Side-chain replacements in a nanobody against a bacterial DUF771 protein

The target was a bacterial protein containing a DUF771 domain, and the sequence used may cover only one domain of it.

Target sequence: MSQTIEINTPLQILIPSHLKVVEIEEYESLKKKDLMGKTWTMENLKDQLKTTDEDWIKEKILYPNRDILDVRNGGFVRYSKGKGNPWKFNALEMAKYLQDNWADIMSD

Starting nanobody: QVQLVESGGGLVQAGGSLRLSCTASGYISNIKNGAWYRQAPGKERELVAAILGKKFKMYADSVKGRFTISRDNTKNTVSLQMDSLKPEDTAVYYCNARIRLSGSGGTERFWGQGTQVTVSS

Folding the sequences together gives this model.
């Protein structure tokens, strides 16, 4: 049989002077503002994924979901048509996508 | 052979709710992504919602905050919860999914046949 103990007394926690406590909503907002309105290139995406293999990025992330990710369909990726038409990514949306799908992207 | 079977459509009054369901059947390993599209009479088919991988969700601006896409990997099902329905949501709703086939079949994209959603004022 398991037992539980409830604590009904107020607790105090000392926060060191080099740390801050913020609401989770404020923390998430600050992180989003760092990427808000920024455009990533393929080089930025390579740096974020710590890879130089552009073909891997295209085959794992970009080509399979083009019908949804393409900006012409309401997505956040401008698909390259070759020279003079470089890849562009909405930085905030791409970062969120990478975070949410990291395990699937890195698995084979 | 793989099929996507849609259910949950029907007639509902404005302000009401419906839940669409799309189940993949056949020789499949797993669903890679899922999406719901809709087409109203006289209009082009439009993306309503998508779920890419396990968690990344996208919504058309016209349904954001009212519709919720989800998936159940154990049941091979992609669902669309539609709340606060409006007459302009009236359309045929189509399920679309990229599905990894069992064995050596690879990954392919499939469409459902569509389910009618009618929202009366």
């Amino acid at each position: 049989m398991s037992q539980t103990i409830e604590i009904n007394t107020p607790l105090q926690i000392l926060i060191p002077s080099h740390l801050k406590v913020v609401e989770i909503e404020e923390y998430e907002s600050l992180k989003k503002k760092d990427l808000m309105g920024k455009t990533w290139t393929m080089e930025n995406l390579k740096d974020q994924l710590k890879t130089t293999d552009e073909d891997w990025i295209k085959e794992k992330i970009l080509y399979p979901n083009r019908d949804i990710l393409d900006v012409r369909n309401g997505g956040f990726v401008r698909y390259s048509k070759g020279k003079g038409n470089p890849w562009k990514f909405n930085a905030l949306e791409m970062a969120k996508y990478l975070q949410d799908n990291w395990a699937d992207i890195m698995s084979d | 052979q793989v099929q996507l079977v849609e259910s949950g459509g029907g007639l509902v009054q404005a302000g009401g709710s419906l839940r669409l369901s799309c189940t993949a059947s056949g020789y499949i390993s797993n669903i890679k992504n899922g999406a719901w599209y809709r087409q109203a009479p006289g209009k082009e088919r439009e993306l309503v919602a998508a779920i890419l991988g396990k968690k990344f969700k996208m919504y058309a601006d016209s349904v954001k905050g009212r519709f919720t896409i989800s998936r159940d990997n154990t049941k091979n099902t992609v669902s669309l919860q539609m709340d606060s329905l409006k007459p302009e949501d009236t359309a045929v709703y189509y399920c679309n999914a990229r599905i990894r086939l069992s064995g050596s079949g690879g990954t392919e994209r499939f469409w459902g046949q569509g389910t009618q959603v009618t929202v009366s004022s």

The site combined helical and loop residues of the target, from a stretch spanning Pro64 to Phe76 and another spanning Glu93 to Asp108. Numbering runs sequentially along each chain, without an antibody scheme. Every structure and outcome here was computed, and none was checked at the bench. Each mutant was built on the running best and compared with it.

1. The replacement p.Gly53Thr, in CDR2, underperformed in silico. The binder's glycine had only grazed target Asn101, and the threonine mutant could not be placed reliably on the target. Glycine takes up little room and allows unusual backbone angles, so a branched side chain may have crowded or strained the loop.

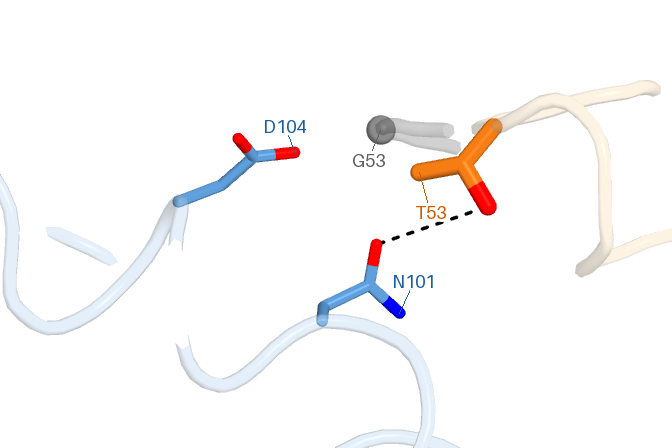
The p.Gly53Thr replacement near target Asn101 and Asp104, with the old side chain in gray, the new one in orange and target residues in blue. Here and below, any dashes link polar atoms that lie close in one sampled model; the text follows the consensus of the predictions, so the two can differ.

2. With p.Leu52Tyr, also in CDR2, the design came out behind in the prediction. Leucine had rested against target Ile68, Leu69 and Tyr97, while its backbone hydrogen-bonded to Asn101. Tyrosine yielded no dependable model of the complex, perhaps because a rigid ring with a polar tip fitted this hydrophobic patch poorly.

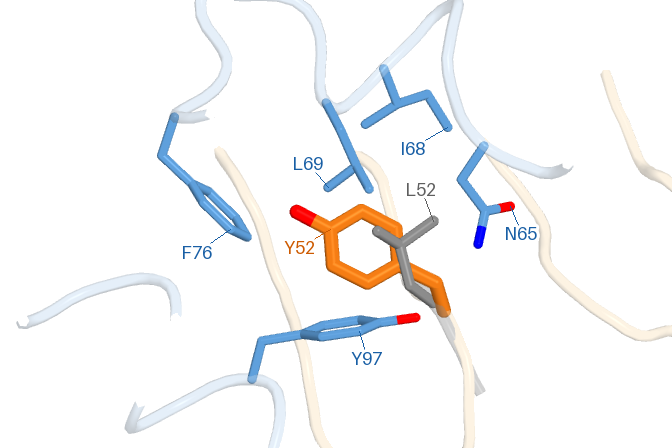
The p.Leu52Tyr mutant laid onto the earlier design's pose, with target Asn65, Ile68, Leu69, Phe76 and Tyr97.

3. Together, p.Asn33Lys in CDR1 and p.Lys55Arg in CDR2 underperformed in silico. The binder's Asn33 had hydrogen-bonded to target Asn65, and its Lys55 had leaned on Asp100. The mutant's position on the target was uncertain. A long, charged lysine might struggle to reproduce a short amide's hydrogen bond, but either replacement could have been responsible.

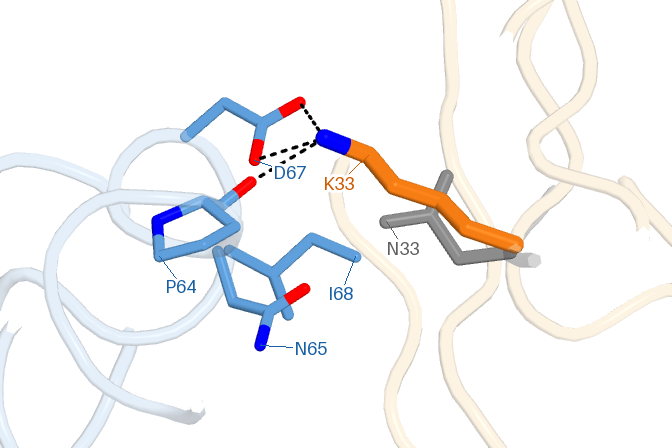
The p.Asn33Lys replacement beside target Pro64, Asn65, Asp67 and Ile68.

4. In CDR3, p.Arg98Leu came out about level with the running best. Arginine had lain against target Pro64 and hydrogen-bonded to its backbone. Leucine kept the nonpolar contact but could not make the bond, which therefore seemed dispensable in this design. The starting nanobody remained the running best.

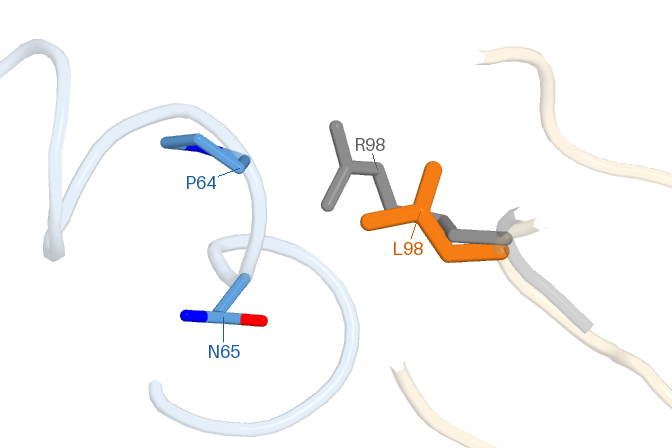
The p.Arg98Leu replacement next to target Pro64 and Asn65.

5. A mutant combining p.Asn33Gln and p.Leu52Thr came out behind in the prediction. No trustworthy arrangement replaced the one in which binder Asn33 bonded to target Asn65 and binder Leu52 met Ile68, Leu69 and Tyr97. Glutamine moves the amide one carbon farther out, while threonine is smaller and more polar than leucine. Either could plausibly have spoiled the fit.

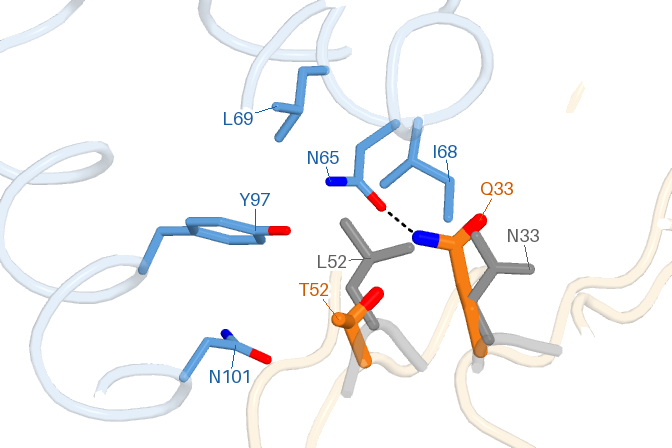
The p.Leu52Thr and p.Asn33Gln replacements with target Asn65, Ile68, Leu69, Tyr97 and Asn101.

6. The prediction was essentially unchanged by p.Arg98Ser. Serine made no lasting contact with the target, giving up both the hydrogen bond and the nonpolar contact that arginine had with Pro64. The rest of the starting interface apparently could manage without them, though nothing was gained and arginine stayed.

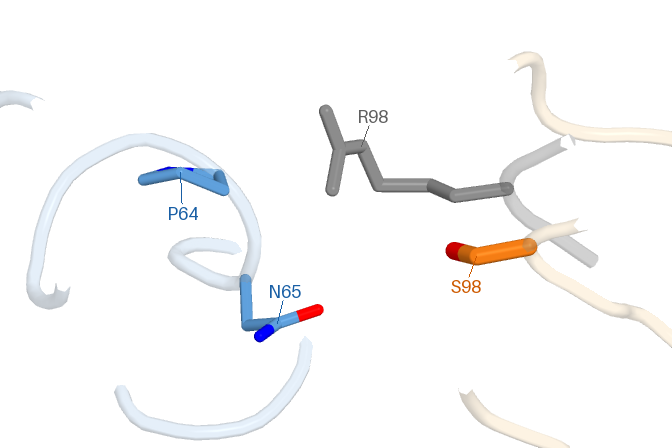
The p.Arg98Ser replacement near target Pro64 and Asn65.

7. The CDR2 pair p.Lys54Arg and p.Phe56Leu underperformed in silico. The binder's Lys54 had merely brushed target Asn101, whereas its Phe56 had nestled against Phe76, Lys96 and Tyr97. The mutant found no convincing placement. Losing a broad ring among aromatic neighbours seemed the likelier cause, although the two replacements were not separated.

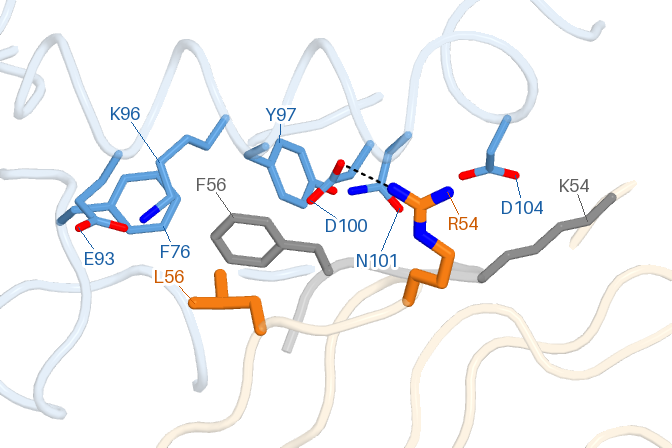
The p.Phe56Leu and p.Lys54Arg replacements, with target residues including Phe76, Lys96, Tyr97 and Asn101.

8. Pairing p.Leu52Ile with the CDR3 replacement p.Arg109Lys gave a mutant that outperformed the running best in silico. Isoleucine kept leucine's contacts with target Ile68, Leu69 and Tyr97 and also reached Asn65, though the backbone bond to Asn101 disappeared. Lysine preserved arginine's salt bridge to target Asp67 but not its hydrogen bond to the Pro64 backbone. Isoleucine's earlier branch may have suited the patch, but neither replacement could be credited alone. Both were carried forward.

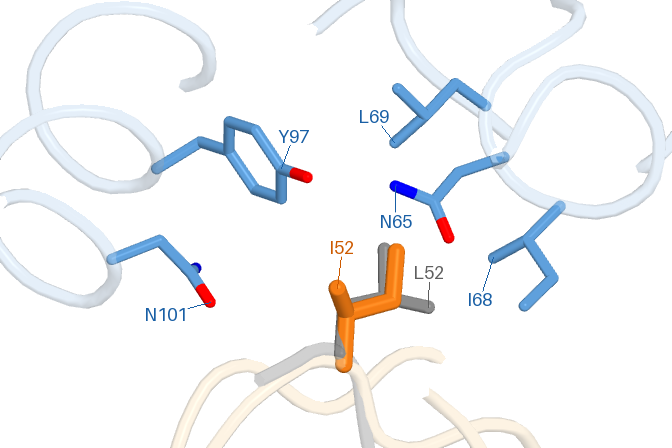
The p.Leu52Ile replacement among target Asn65, Ile68, Leu69, Tyr97 and Asn101.

9. Next, p.Met58Val in CDR2 came out ahead in the prediction. Methionine had touched target Ile68 and Gly75 in the running best. Valine kept only Ile68, while the binder's framework residue Leu47 gained a contact with target Asn73. A shorter, less flexible hydrophobic side chain may have let the neighbouring surfaces settle closer together. Val58 joined the running best.

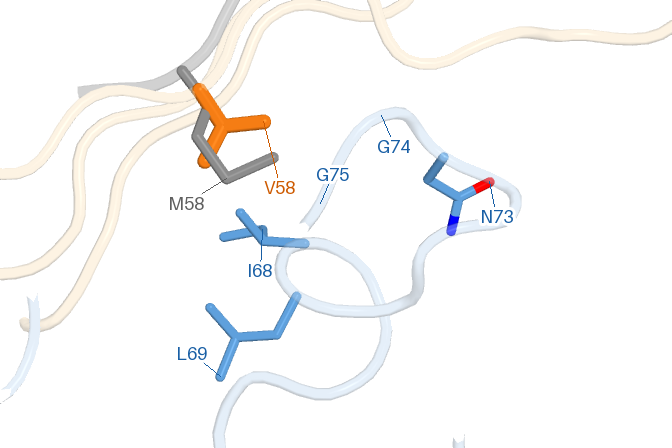
The p.Met58Val replacement with target Ile68, Leu69, Asn73, Gly74 and Gly75.

10. The CDR2 mutant p.Lys57Pro fell far behind in the prediction. Lysine had no stable contact with the target, yet proline left the complex without a reliable model. Proline restricts the backbone and removes an amide hydrogen, so it may have distorted the segment that held the binder's Phe56 and Val58 against the target.

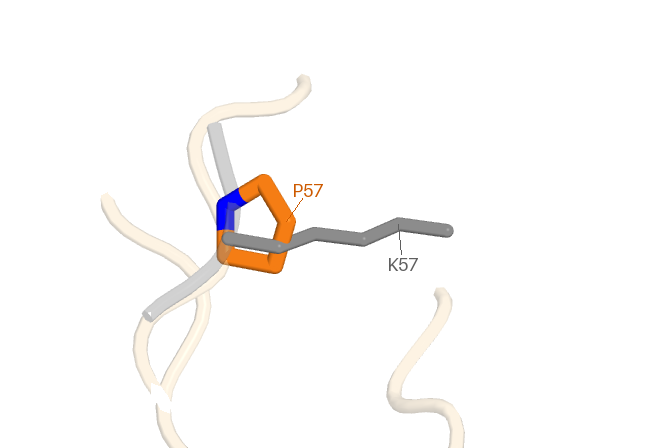
The p.Lys57Pro replacement, with no target residue close enough to be drawn.

11. By a wide margin, p.Phe56Gly underperformed in silico. The binder's phenylalanine had been touching target Phe76, Lys96, Tyr97 and Asp100, and with glycine no credible placement emerged. Removing the side chain probably emptied an important part of the interface, and it may also have loosened CDR2.

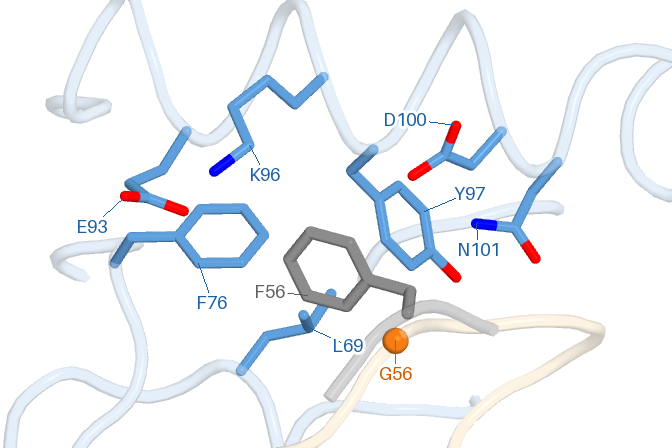
The p.Phe56Gly replacement, with target residues including Phe76, Lys96, Tyr97 and Asp100.

12. In CDR1, p.Asn30Lys came out far behind the running best in the prediction. Asparagine had made no persistent contact with the target, and the lysine mutant could not be positioned with any certainty. The contacts did not explain this result, though an effect on the loop's own shape was possible.

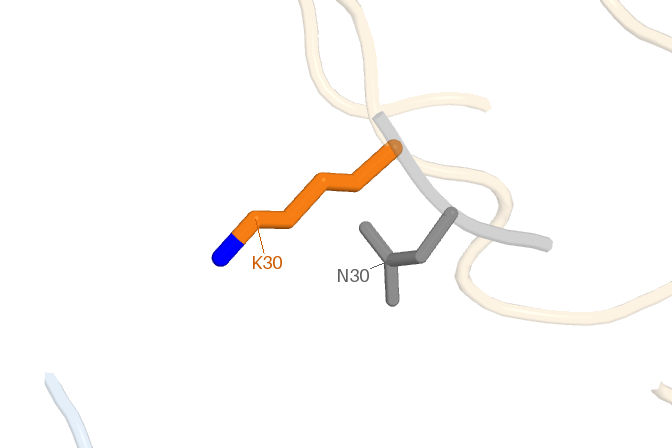
The p.Asn30Lys replacement, with no target residue near enough to appear.

13. The mutant p.Arg98Ala heavily underperformed in silico. Alanine removed the arginine that touched target Pro64 and bonded to its backbone, and no dependable complex was predicted. Those lost contacts were not a sufficient explanation, since serine had shed them harmlessly in the starting design. One possibility was that Arg98 mattered more once binder position 109 no longer bonded to the same proline, but alanine was never tried in the earlier background.

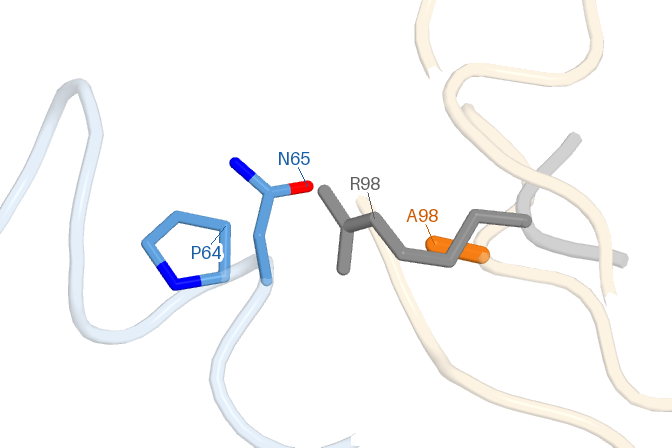
The p.Arg98Ala replacement beside target Pro64 and Asn65.

14. With p.Phe56Met, the design landed far behind in the prediction. The ring's contacts with target Phe76, Lys96, Tyr97 and Asp100 gave way to an unresolved placement. Methionine is sizeable and hydrophobic but has no flat aromatic face. Taken with the glycine mutant and the leucine-containing pair, this suggested that the ring's shape mattered as well as its greasiness.

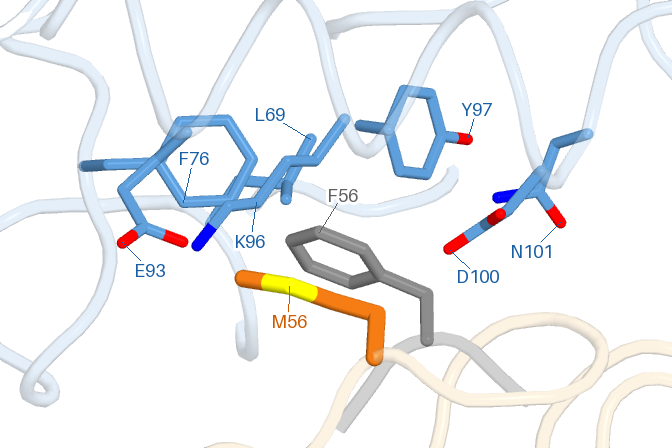
The p.Phe56Met replacement facing target residues including Phe76, Lys96, Tyr97 and Asp100.

15. Combining p.Asn33Val with p.Arg98Trp produced a mutant that underperformed severely in silico. The binder's Asn33 had bonded to target Asn65 and touched Ile68, while its Arg98 had engaged Pro64. The new complex could not be modelled reliably. Valine has no side-chain hydrogen-bonding group and tryptophan is bulky and rigid, so either or both may have been at fault.

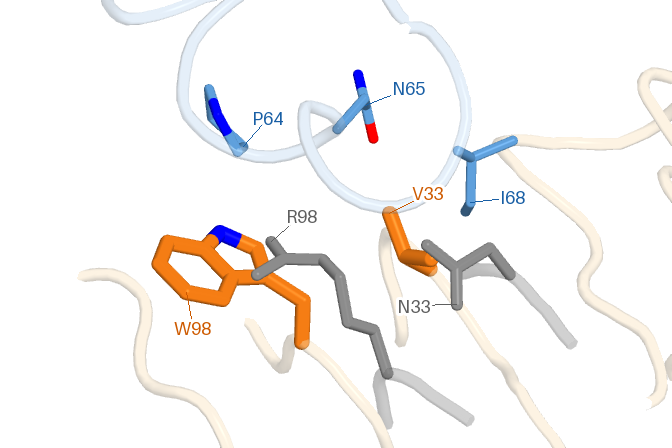
The p.Asn33Val and p.Arg98Trp replacements with target Pro64, Asn65 and Ile68.

16. The replacement p.Ile52Met came out well behind in the prediction, a large setback. Methionine met the same target residues as isoleucine: Asn65, Ile68, Leu69 and Tyr97. Elsewhere, binder Gly53 gained a backbone hydrogen bond to target Asn101, and binder Phe56 exchanged Asp100 for Glu93. Binder Leu47 lost Asn73, and binder Arg98 lost its bond to the Pro64 backbone. The longer, unbranched side chain may have shifted the nanobody's seating, although the contacts alone hardly accounted for the size of the drop.

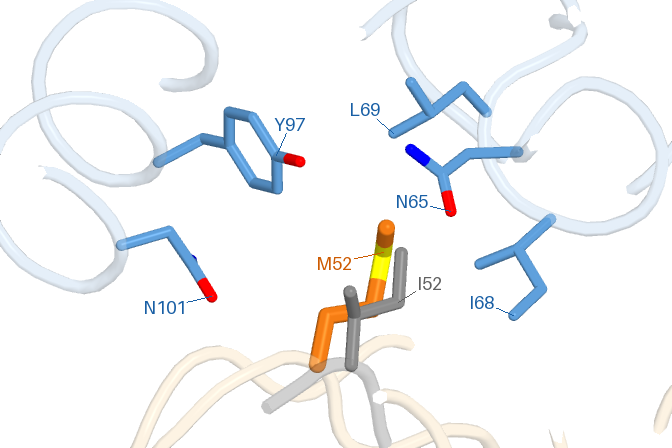
The p.Ile52Met replacement amid target Asn65, Ile68, Leu69, Tyr97 and Asn101.

17. In CDR1, p.Gly34Met outperformed the running best in silico. Neither glycine nor methionine kept up a contact with the target, but the binder's Arg98 gained a hydrogen bond to target Asn65. This position commonly points into a nanobody's core, so methionine may have filled space there and steadied the nearby loops. Met34 was carried forward.

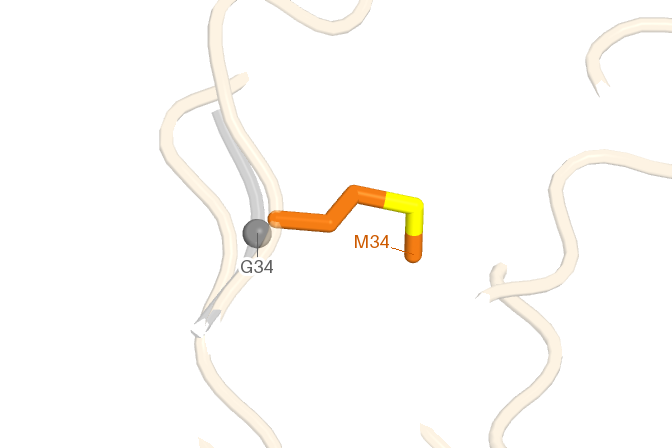
The p.Gly34Met replacement, with no target residue within drawing range.

18. With p.Lys109Tyr, the mutant came out behind in the prediction. Tyrosine traded lysine's salt bridge with target Asp67 for a hydrogen bond to the backbone of Pro64. Meanwhile, the binder's Arg98 lost both its bond to that proline and its nonpolar contact with it. The neutral ring probably cost a useful charge pairing and may have displaced the arginine, so Lys109 was retained.

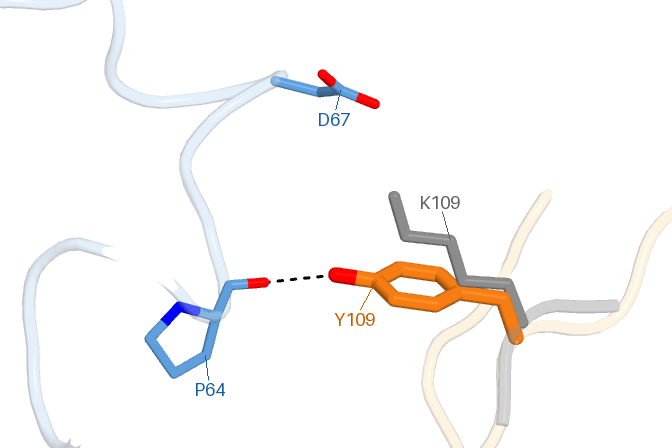
The p.Lys109Tyr replacement near target Pro64 and Asp67.

The best design overall was mutant 17, which carried p.Gly34Met, p.Leu52Ile, p.Met58Val and p.Arg109Lys. It far outperformed the starting nanobody in silico, and its interface was predicted with confidence.

Final nanobody: QVQLVESGGGLVQAGGSLRLSCTASGYISNIKNMAWYRQAPGKERELVAAIIGKKFKVYADSVKGRFTISRDNTKNTVSLQMDSLKPEDTAVYYCNARIRLSGSGGTEKFWGQGTQVTVSS

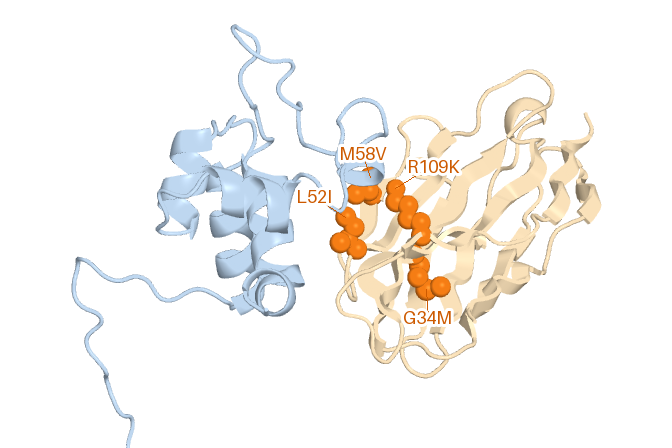
The whole final complex, with the target in pale blue, the binder in pale orange and the side chains that differ from the start as orange spheres.

What the predictions favored against this target was a closely fitted hydrophobic centre, supplied mainly by CDR2. Target Ile68 was met by the binder's Asn33, Leu47, Ala50, Ile52 and Val58. Position 52 did best with a branched aliphatic side chain against target Ile68, Leu69 and Tyr97, and position 58 preferred compact valine to methionine. At position 56, nothing tried matched the phenylalanine ring against target Phe76, Lys96, Tyr97 and Asp100.

Around that centre, the predictions favored polar partners. A positive side chain at binder position 109 paired with target Asp67, and Arg98 engaged Pro64 and Asn65, though it had been replaceable in the starting design. Asn33 also bonded to target Asn65, and every mutant that changed it did worse, always alongside another replacement. In the final model, binder Lys32 formed a salt bridge with target Asp104 and binder Lys55 rested on Asp100, but neither was tested alone.

The predictions argued against tyrosine or methionine at binder position 52, threonine at 53, a lost ring at 56, alanine at 98 in the improved design, and tyrosine at 109. Positions off the interface also counted: the models favored methionine at 34 and strongly disfavored lysine at 30 and proline at 57.